The surface this nanobody covers on the S-protein homolog from carrot (Daucus carota subsp. sativus) is mostly beta strand, with leucines, basic side chains and a few neighboring loop residues.

Target sequence: MASFINHCLPTFLIFFIMFPSSFHSYPILINLTNDTKENLRFSCKSSTHKDLAAQTLLPDDFITWNGDINVPGENEIWLCLLNTTPGNLKGLFALFDAKRDQPRCGPNECFWSARHDGIYLYLKQGMTLQFRWQNWQN

Starting nanobody: QVQLQESGGGLVQAGGSLRLSCAASGSNLEDDGMGWYRQAPGKQREFVAISLGNITFYAGSVKGRFTISRDNAKNTVYLQMNSLEPEDTAVYYCNVWELDDDYWGQGTQVTVSA

This is the structural model for those sequences.
Amino acid sequence: MASFINHCLPTFLIFFIMFPSSFHSYPILINLTNDTKENLRFSCKSSTHKDLAAQTLLPDDFITWNGDINVPGENEIWLCLLNTTPGNLKGLFALFDAKRDQPRCGPNECFWSARHDGIYLYLKQGMTLQFRWQNWQN
Amino acid sequence: QVQLQESGGGLVQAGGSLRLSCAASGSNLEDDGMGWYRQAPGKQREFVAISLGNITFYAGSVKGRFTISRDNAKNTVYLQMNSLEPEDTAVYYCNVWELDDDYWGQGTQVTVSA
């Protein structure tokens, strides 16, 4: 029992370690939070044949989904079309790009905040403006 | 109701070029995504390129070879396809992405012979 437990513990530890980071790499969680004062209508499409059907985030609501970093031979990109109501701020944004975002988002999450003046990403230095609305006027 | 009409498809030898056009009618599409998808026999329809305002995105398989452009005065989007390969053979569909709805053309056949 102790010898088997020791073999199971090293095997369990090896089994746990021998699921290497690449095999045990979790997808990156993409979060879009509506920090505007308005309704945020959005839909998204991925380069890997996935989509998020059009839906509305009320103020302070959020949605999460998975960005895949392990697609063989492909760099997964999620394009999202966003529009606010009634202010009619609009834009097409890459809210995930596996090569761009894996090294800069947190280890498990790309946290996006849609705000009145643009789209922010949480980075090591804090919330940082990444995109202006396409029809933004100062 | 957006109506889309593709043109410019045809047969071309590998290494050749084609220019696809998609004319849209029914509304002002300046603020909408306009782009191209393609579908080879027995495969799912796949993204090729999209343009919204001054922003463009390309599928990795076509980046550097294809160029999307648009003429907002004509409600027309173009796809310049250079360095064509047999793997580019597909029906190419024009798409308008209006957030709640997708509009699709009937498609234009592109065939690239070895």

All structures and binding outcomes here were predicted, and nothing was measured. Numbering is sequential along each chain, with no antibody scheme applied. Each round altered the working design, meaning the best nanobody so far.

## Round 1: positions 31 and 98

Substituting D to Q at position 31 and E to Y at position 98 was computed to be unfavorable, so the starting design stayed. In CDR1, Q31 turned a faint contact with target K90 into a hydrogen bond, while Y98 in CDR3 only grazed target L81, as glutamate had. These contacts did not explain the decline.

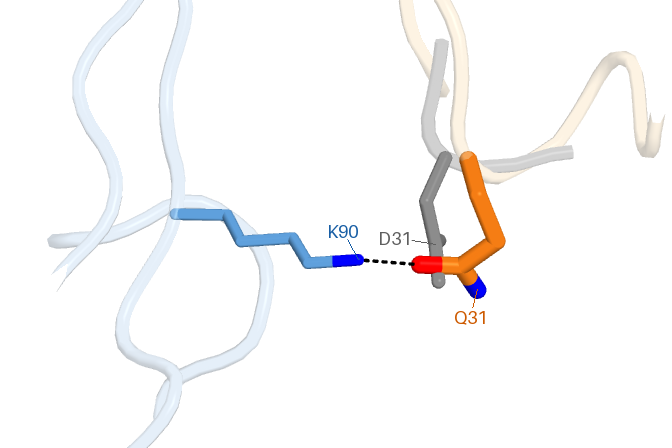
D to Q at position 31 near target K90, with the old side chain gray, the new one orange and target residues blue. Throughout, dashed lines are the polar contacts of just the one model drawn; the text counts only contacts that most of the models share.

## Round 2: positions 55 and 99

With I to F at position 55 and L to I at position 99, the nanobody was predicted to bind better and became the working design. F55 in CDR2 rested against target L92, which isoleucine had scarcely reached. I99 in CDR3 kept contacts with target R41, F42 and L81, added L82 and N83, and made a backbone hydrogen bond to S43. Either substitution could have improved the fit.

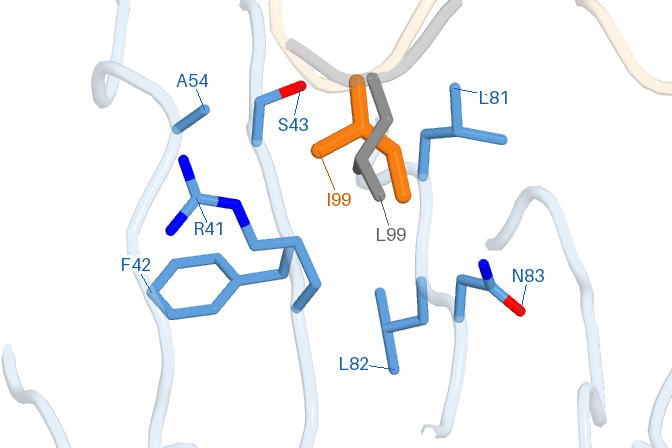
L to I at position 99 among target R41, F42, S43 and L81.

## Round 3: positions 95 and 102

The modelled interaction got much weaker after N to P at position 95 and D to S at position 102, and both were dropped. No reliable pose emerged. Serine could not replace the salt bridge from D102 to target K45, and proline may have distorted the base of CDR3.

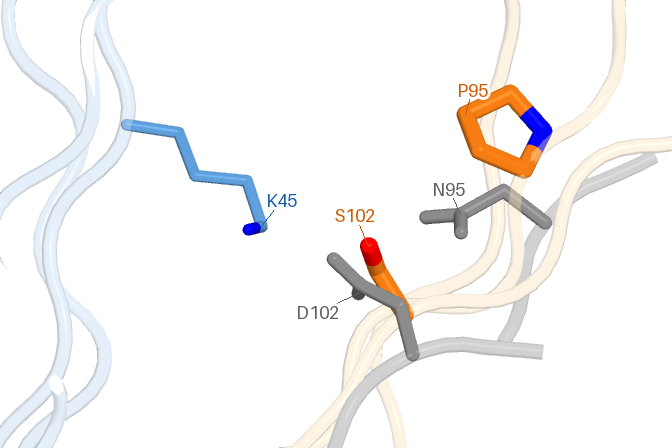
N to P at position 95 and D to S at position 102 near target K45.

## Round 4: position 97

W to S at position 97 was computed to be strongly unfavorable and was rejected. The tryptophan had hydrogen-bonded to target S43 and lain across C44, K45, L79, C80, L81 and L92. The variant had no dependable pose, probably because serine was too small to cover that surface.

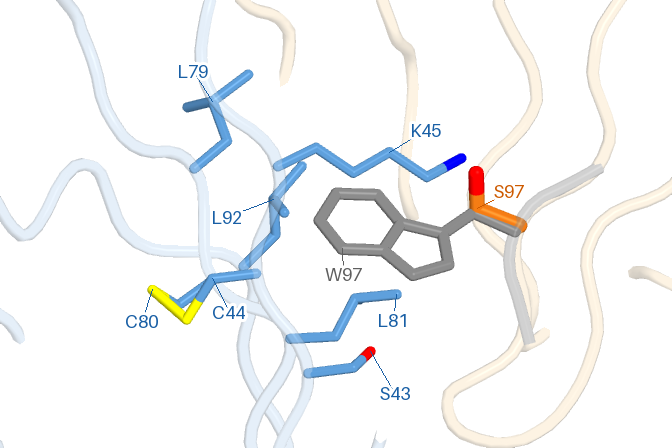
W to S at position 97 facing target S43, K45, L79, L81 and L92.

## Round 5: position 52

Changing L to Y at position 52 strengthened the modelled interaction and was carried forward. Tyrosine preserved this CDR2 residue's contacts with target G91, L92 and Q134 and also reached L81, suggesting that the longer aromatic side chain buried more hydrophobic surface.

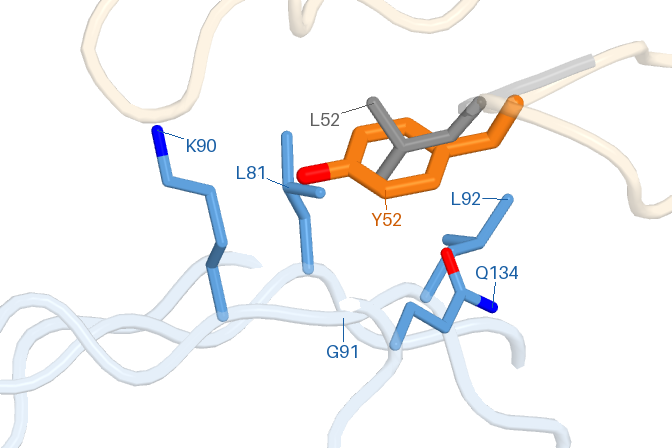
L to Y at position 52 beside target L81, G91, L92 and Q134.

## Round 6: positions 50 and 52

I to P at position 50 with Y to A at position 52 left predicted binding about the same, and neither was kept. A52 retained only target L92, while CDR2 residue 50 shifted from target L92 to L79. Framework F47 gained contacts with target K45, S46 and I77, perhaps offsetting the missing ring.

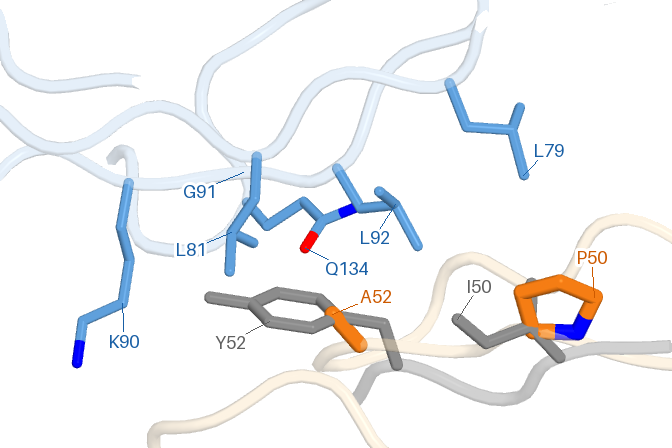
I to P at position 50 and Y to A at position 52 near target L79, L81 and L92.

## Round 7: position 50

The variant with I to L at position 50 was predicted to bind worse, so isoleucine stayed. Both isomers touched target L92, but binder F47 lost its contact with target L79. The different branching may have disturbed neighboring side chains.

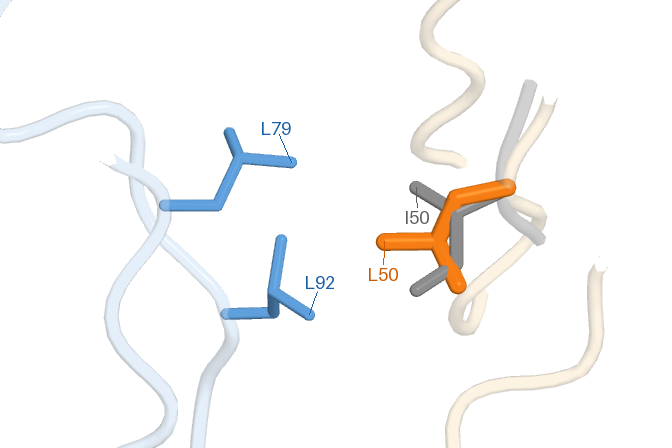
I to L at position 50 beside target L79 and L92.

## Round 8: positions 55 and 57

Together, F to H at position 55 and F to L at position 57 made the modelled interaction far weaker and were discarded. Residue 55 lost target Q134, residue 57 kept target L79 but lost L92 and A94, and binder D31 left target K90. Reduced coverage by CDR2 was a plausible cause, though neither substitution was tested alone.

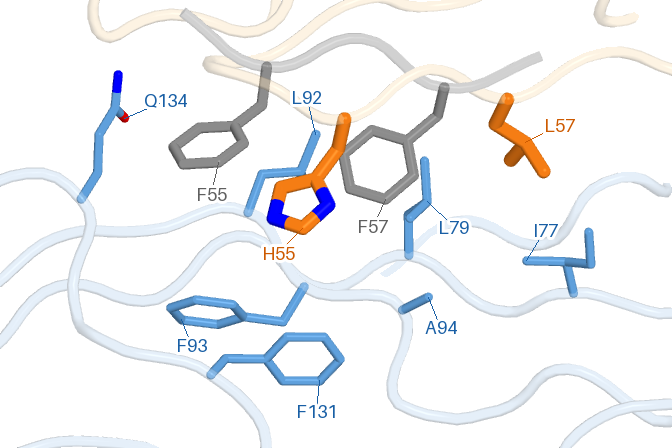
F to H at position 55 and F to L at position 57 near target L79, L92, A94 and Q134.

## Round 9: positions 97 and 99

A design carrying W to D at position 97 and I to Y at position 99 was predicted to bind much more weakly and was set aside. It could not be placed reliably. Losing tryptophan's contact with the target leucines might have sufficed, as in round 4, leaving tyrosine's share unknown.

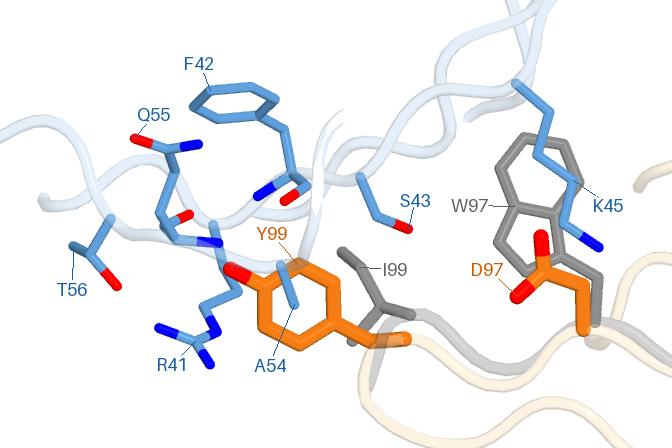
W to D at position 97 and I to Y at position 99, overlaid on the earlier pose near target R41, S43 and K45.

## Round 10: positions 55 and 102

F to V at position 55 plus D to N at position 102 was computed to be favorable, giving a new working design. Valine still met target Q134, and N102 replaced the salt bridge to target K45 with a hydrogen bond. The contacts offered no clear reason for the gain.

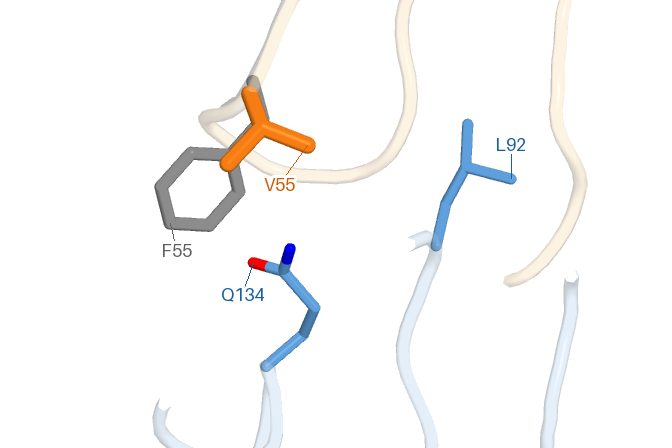
F to V at position 55 near target L92 and Q134.

## Round 11: positions 98 and 100

Predicted binding hardly moved with E to Q at position 98 and D to V at position 100, so the working design stood. Residue 98 still only brushed target L81. V100 traded the salt bridge with target R41 for a nonpolar contact with A54, suggesting that the charge pair was replaceable.

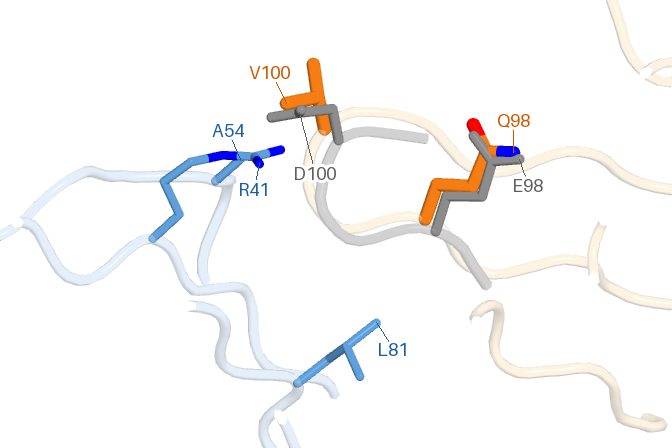
E to Q at position 98 and D to V at position 100 near target R41, A54 and L81.

## Round 12: positions 53 and 95

After G to F at position 53 and N to H at position 95, the nanobody was predicted to bind more tightly, and both were kept. Glycine had made no lasting contact, whereas F53 lay against target K90, Q134 and N135. Binder Y52 exchanged target Q134 for K90, and residue 95 lost its hydrogen bond to target K45. The added ring offered a plausible explanation, but its effect was not isolated.

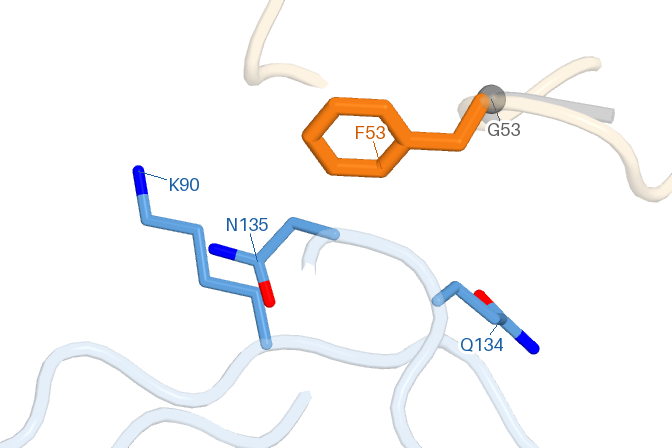
G to F at position 53 beside target K90, Q134 and N135.

## Round 13: positions 30 and 57

E to R at position 30 with F to Y at position 57 was computed to be roughly neutral and was not adopted. Neither residue at position 30 engaged the target consistently. Y57 kept the ring's contacts with target L79, L92 and F93, added A94, and hydrogen-bonded to the L92 and A94 backbone. Those bonds may only have repaid the cost of desolvating the hydroxyl.

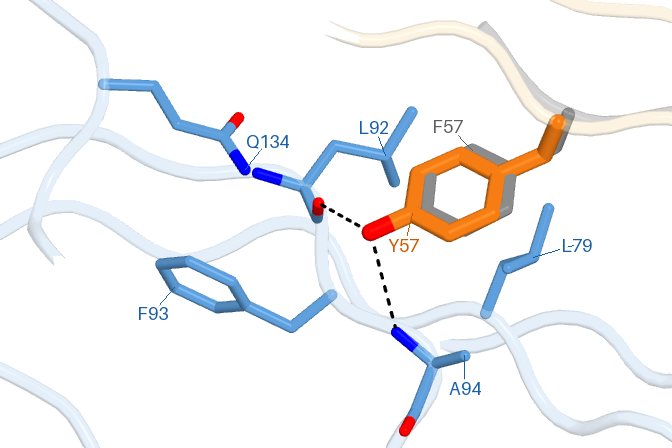
F to Y at position 57 beside target L79, L92, F93 and A94.

## Round 14: positions 99 and 100

Combining I to Y at position 99 with D to L at position 100 weakened the modelled interaction sharply, and neither was retained. There was no trustworthy pose. Since round 11 had tolerated losing the salt bridge to target R41, crowding by tyrosine near target F42 and L81 seemed the likelier cause, although leucine could have contributed.

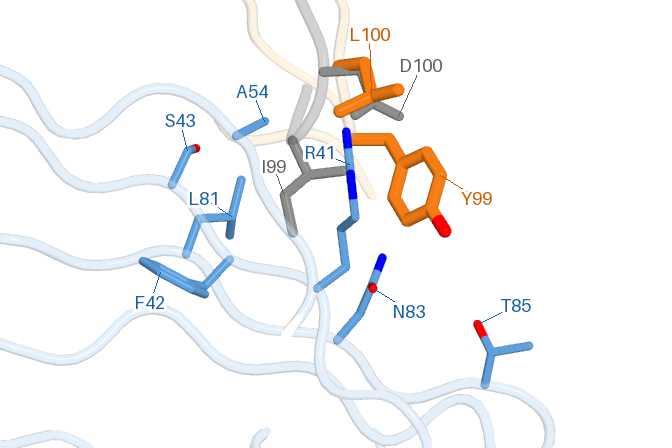
I to Y at position 99 and D to L at position 100, overlaid on the earlier pose near target R41, F42 and L81.

## Round 15: positions 55 and 57

V to L at position 55 and F to P at position 57 gave a variant predicted to bind worse, which was dropped. L55 still reached target Q134, but P57 lost target L79 and F93 and only skimmed L92. Binder Y52 and F53 both lost target K90, hinting that the loop had shifted.

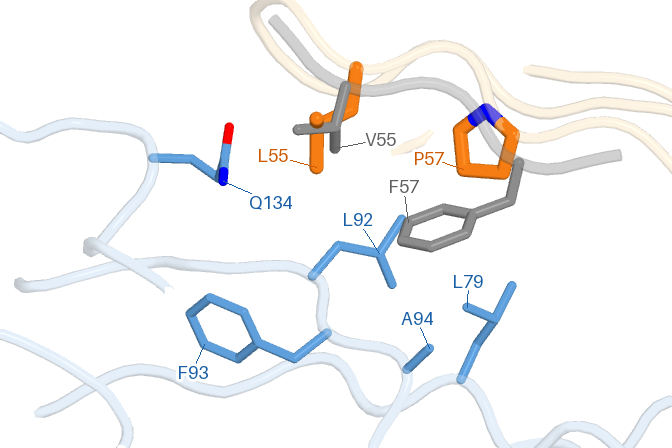
V to L at position 55 and F to P at position 57 near target L79, L92, F93 and Q134.

## Round 16: positions 52 and 102

The pairing of Y to G at position 52 and N to D at position 102 was computed to be unfavorable and was not kept. D102 restored the salt bridge to target K45, but glycine gave up nearly all of tyrosine's contact with target L81, K90, G91 and L92. Because alanine was tolerated alongside P50 in round 6, loop flexibility or the change at 102 may also have mattered.

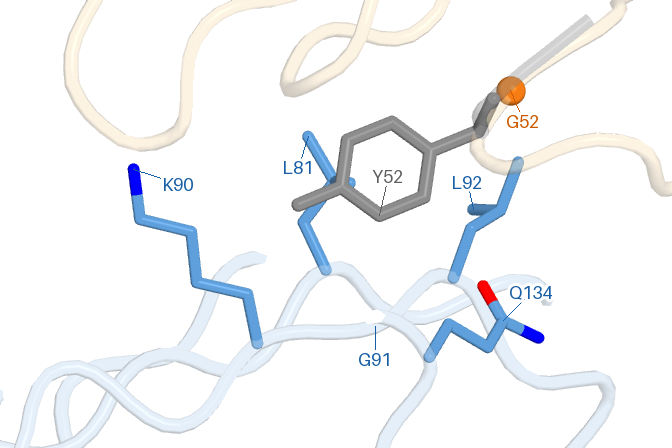
Y to G at position 52 near target L81, K90, G91 and L92.

## Round 17: position 99

With I to M at position 99, the modelled interaction was essentially unchanged, and isoleucine stayed. Methionine maintained contacts with target R41, F42, L81 and L82 and leaned on S43 and A54, but binder residues 97 and 99 lost their hydrogen bonds to S43. These changes may have cancelled out.

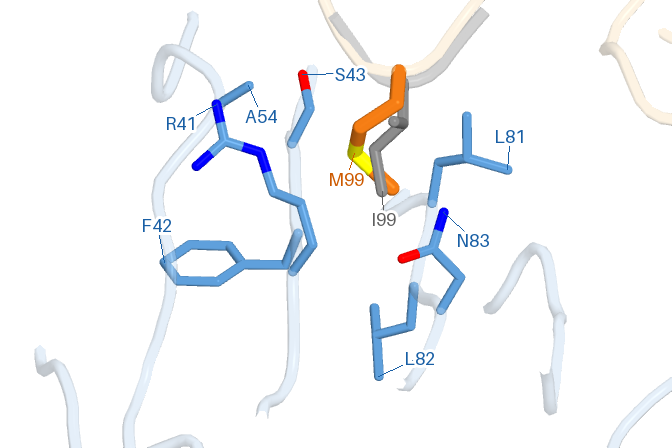
I to M at position 99 among target R41, F42, S43, A54 and L81.

## What the predictions favored

The best design came from round 12 and was predicted to bind far better than the start, with a confidently modelled interface. Its new residues were Y52, F53, V55, H95, I99 and N102.

Final nanobody: QVQLQESGGGLVQAGGSLRLSCAASGSNLEDDGMGWYRQAPGKQREFVAISYFNVTFYAGSVKGRFTISRDNAKNTVYLQMNSLEPEDTAVYYCHVWEIDDNYWGQGTQVTVSA

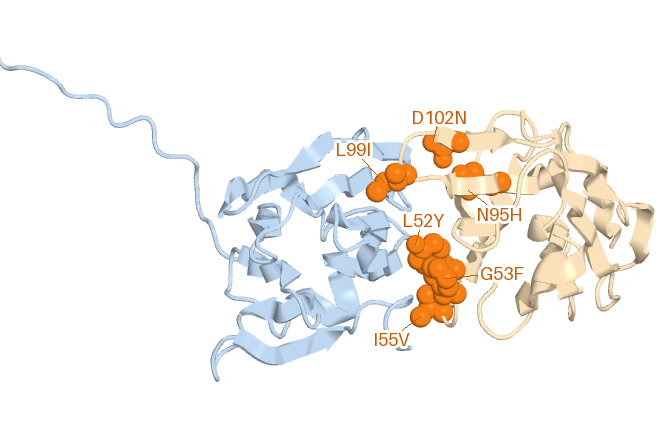
The final complex, with the target pale blue, the binder pale orange and side chains that differ from the start as orange spheres.

The predictions favored hydrophobic cover over target L79, L81 and L92. In CDR3, that meant tryptophan at 97 and a nonaromatic hydrophobic residue, isoleucine or methionine, at 99. In CDR2, it meant isoleucine at 50, tyrosine at 52 and phenylalanine or tyrosine at 57. F53 and V55, each introduced with a partner substitution, covered the area around target Q134.

Binder D31, D100 and N102 supplied polar partners for target K90, R41 and K45, respectively, although extra hydrogen bonds or salt bridges did not reliably improve predicted binding. The clearest thing to avoid was replacing W97. Leucine at 50 was also disfavored, as were combinations that removed the ring at 57 or introduced tyrosine at 99, glycine at 52 or proline at 95.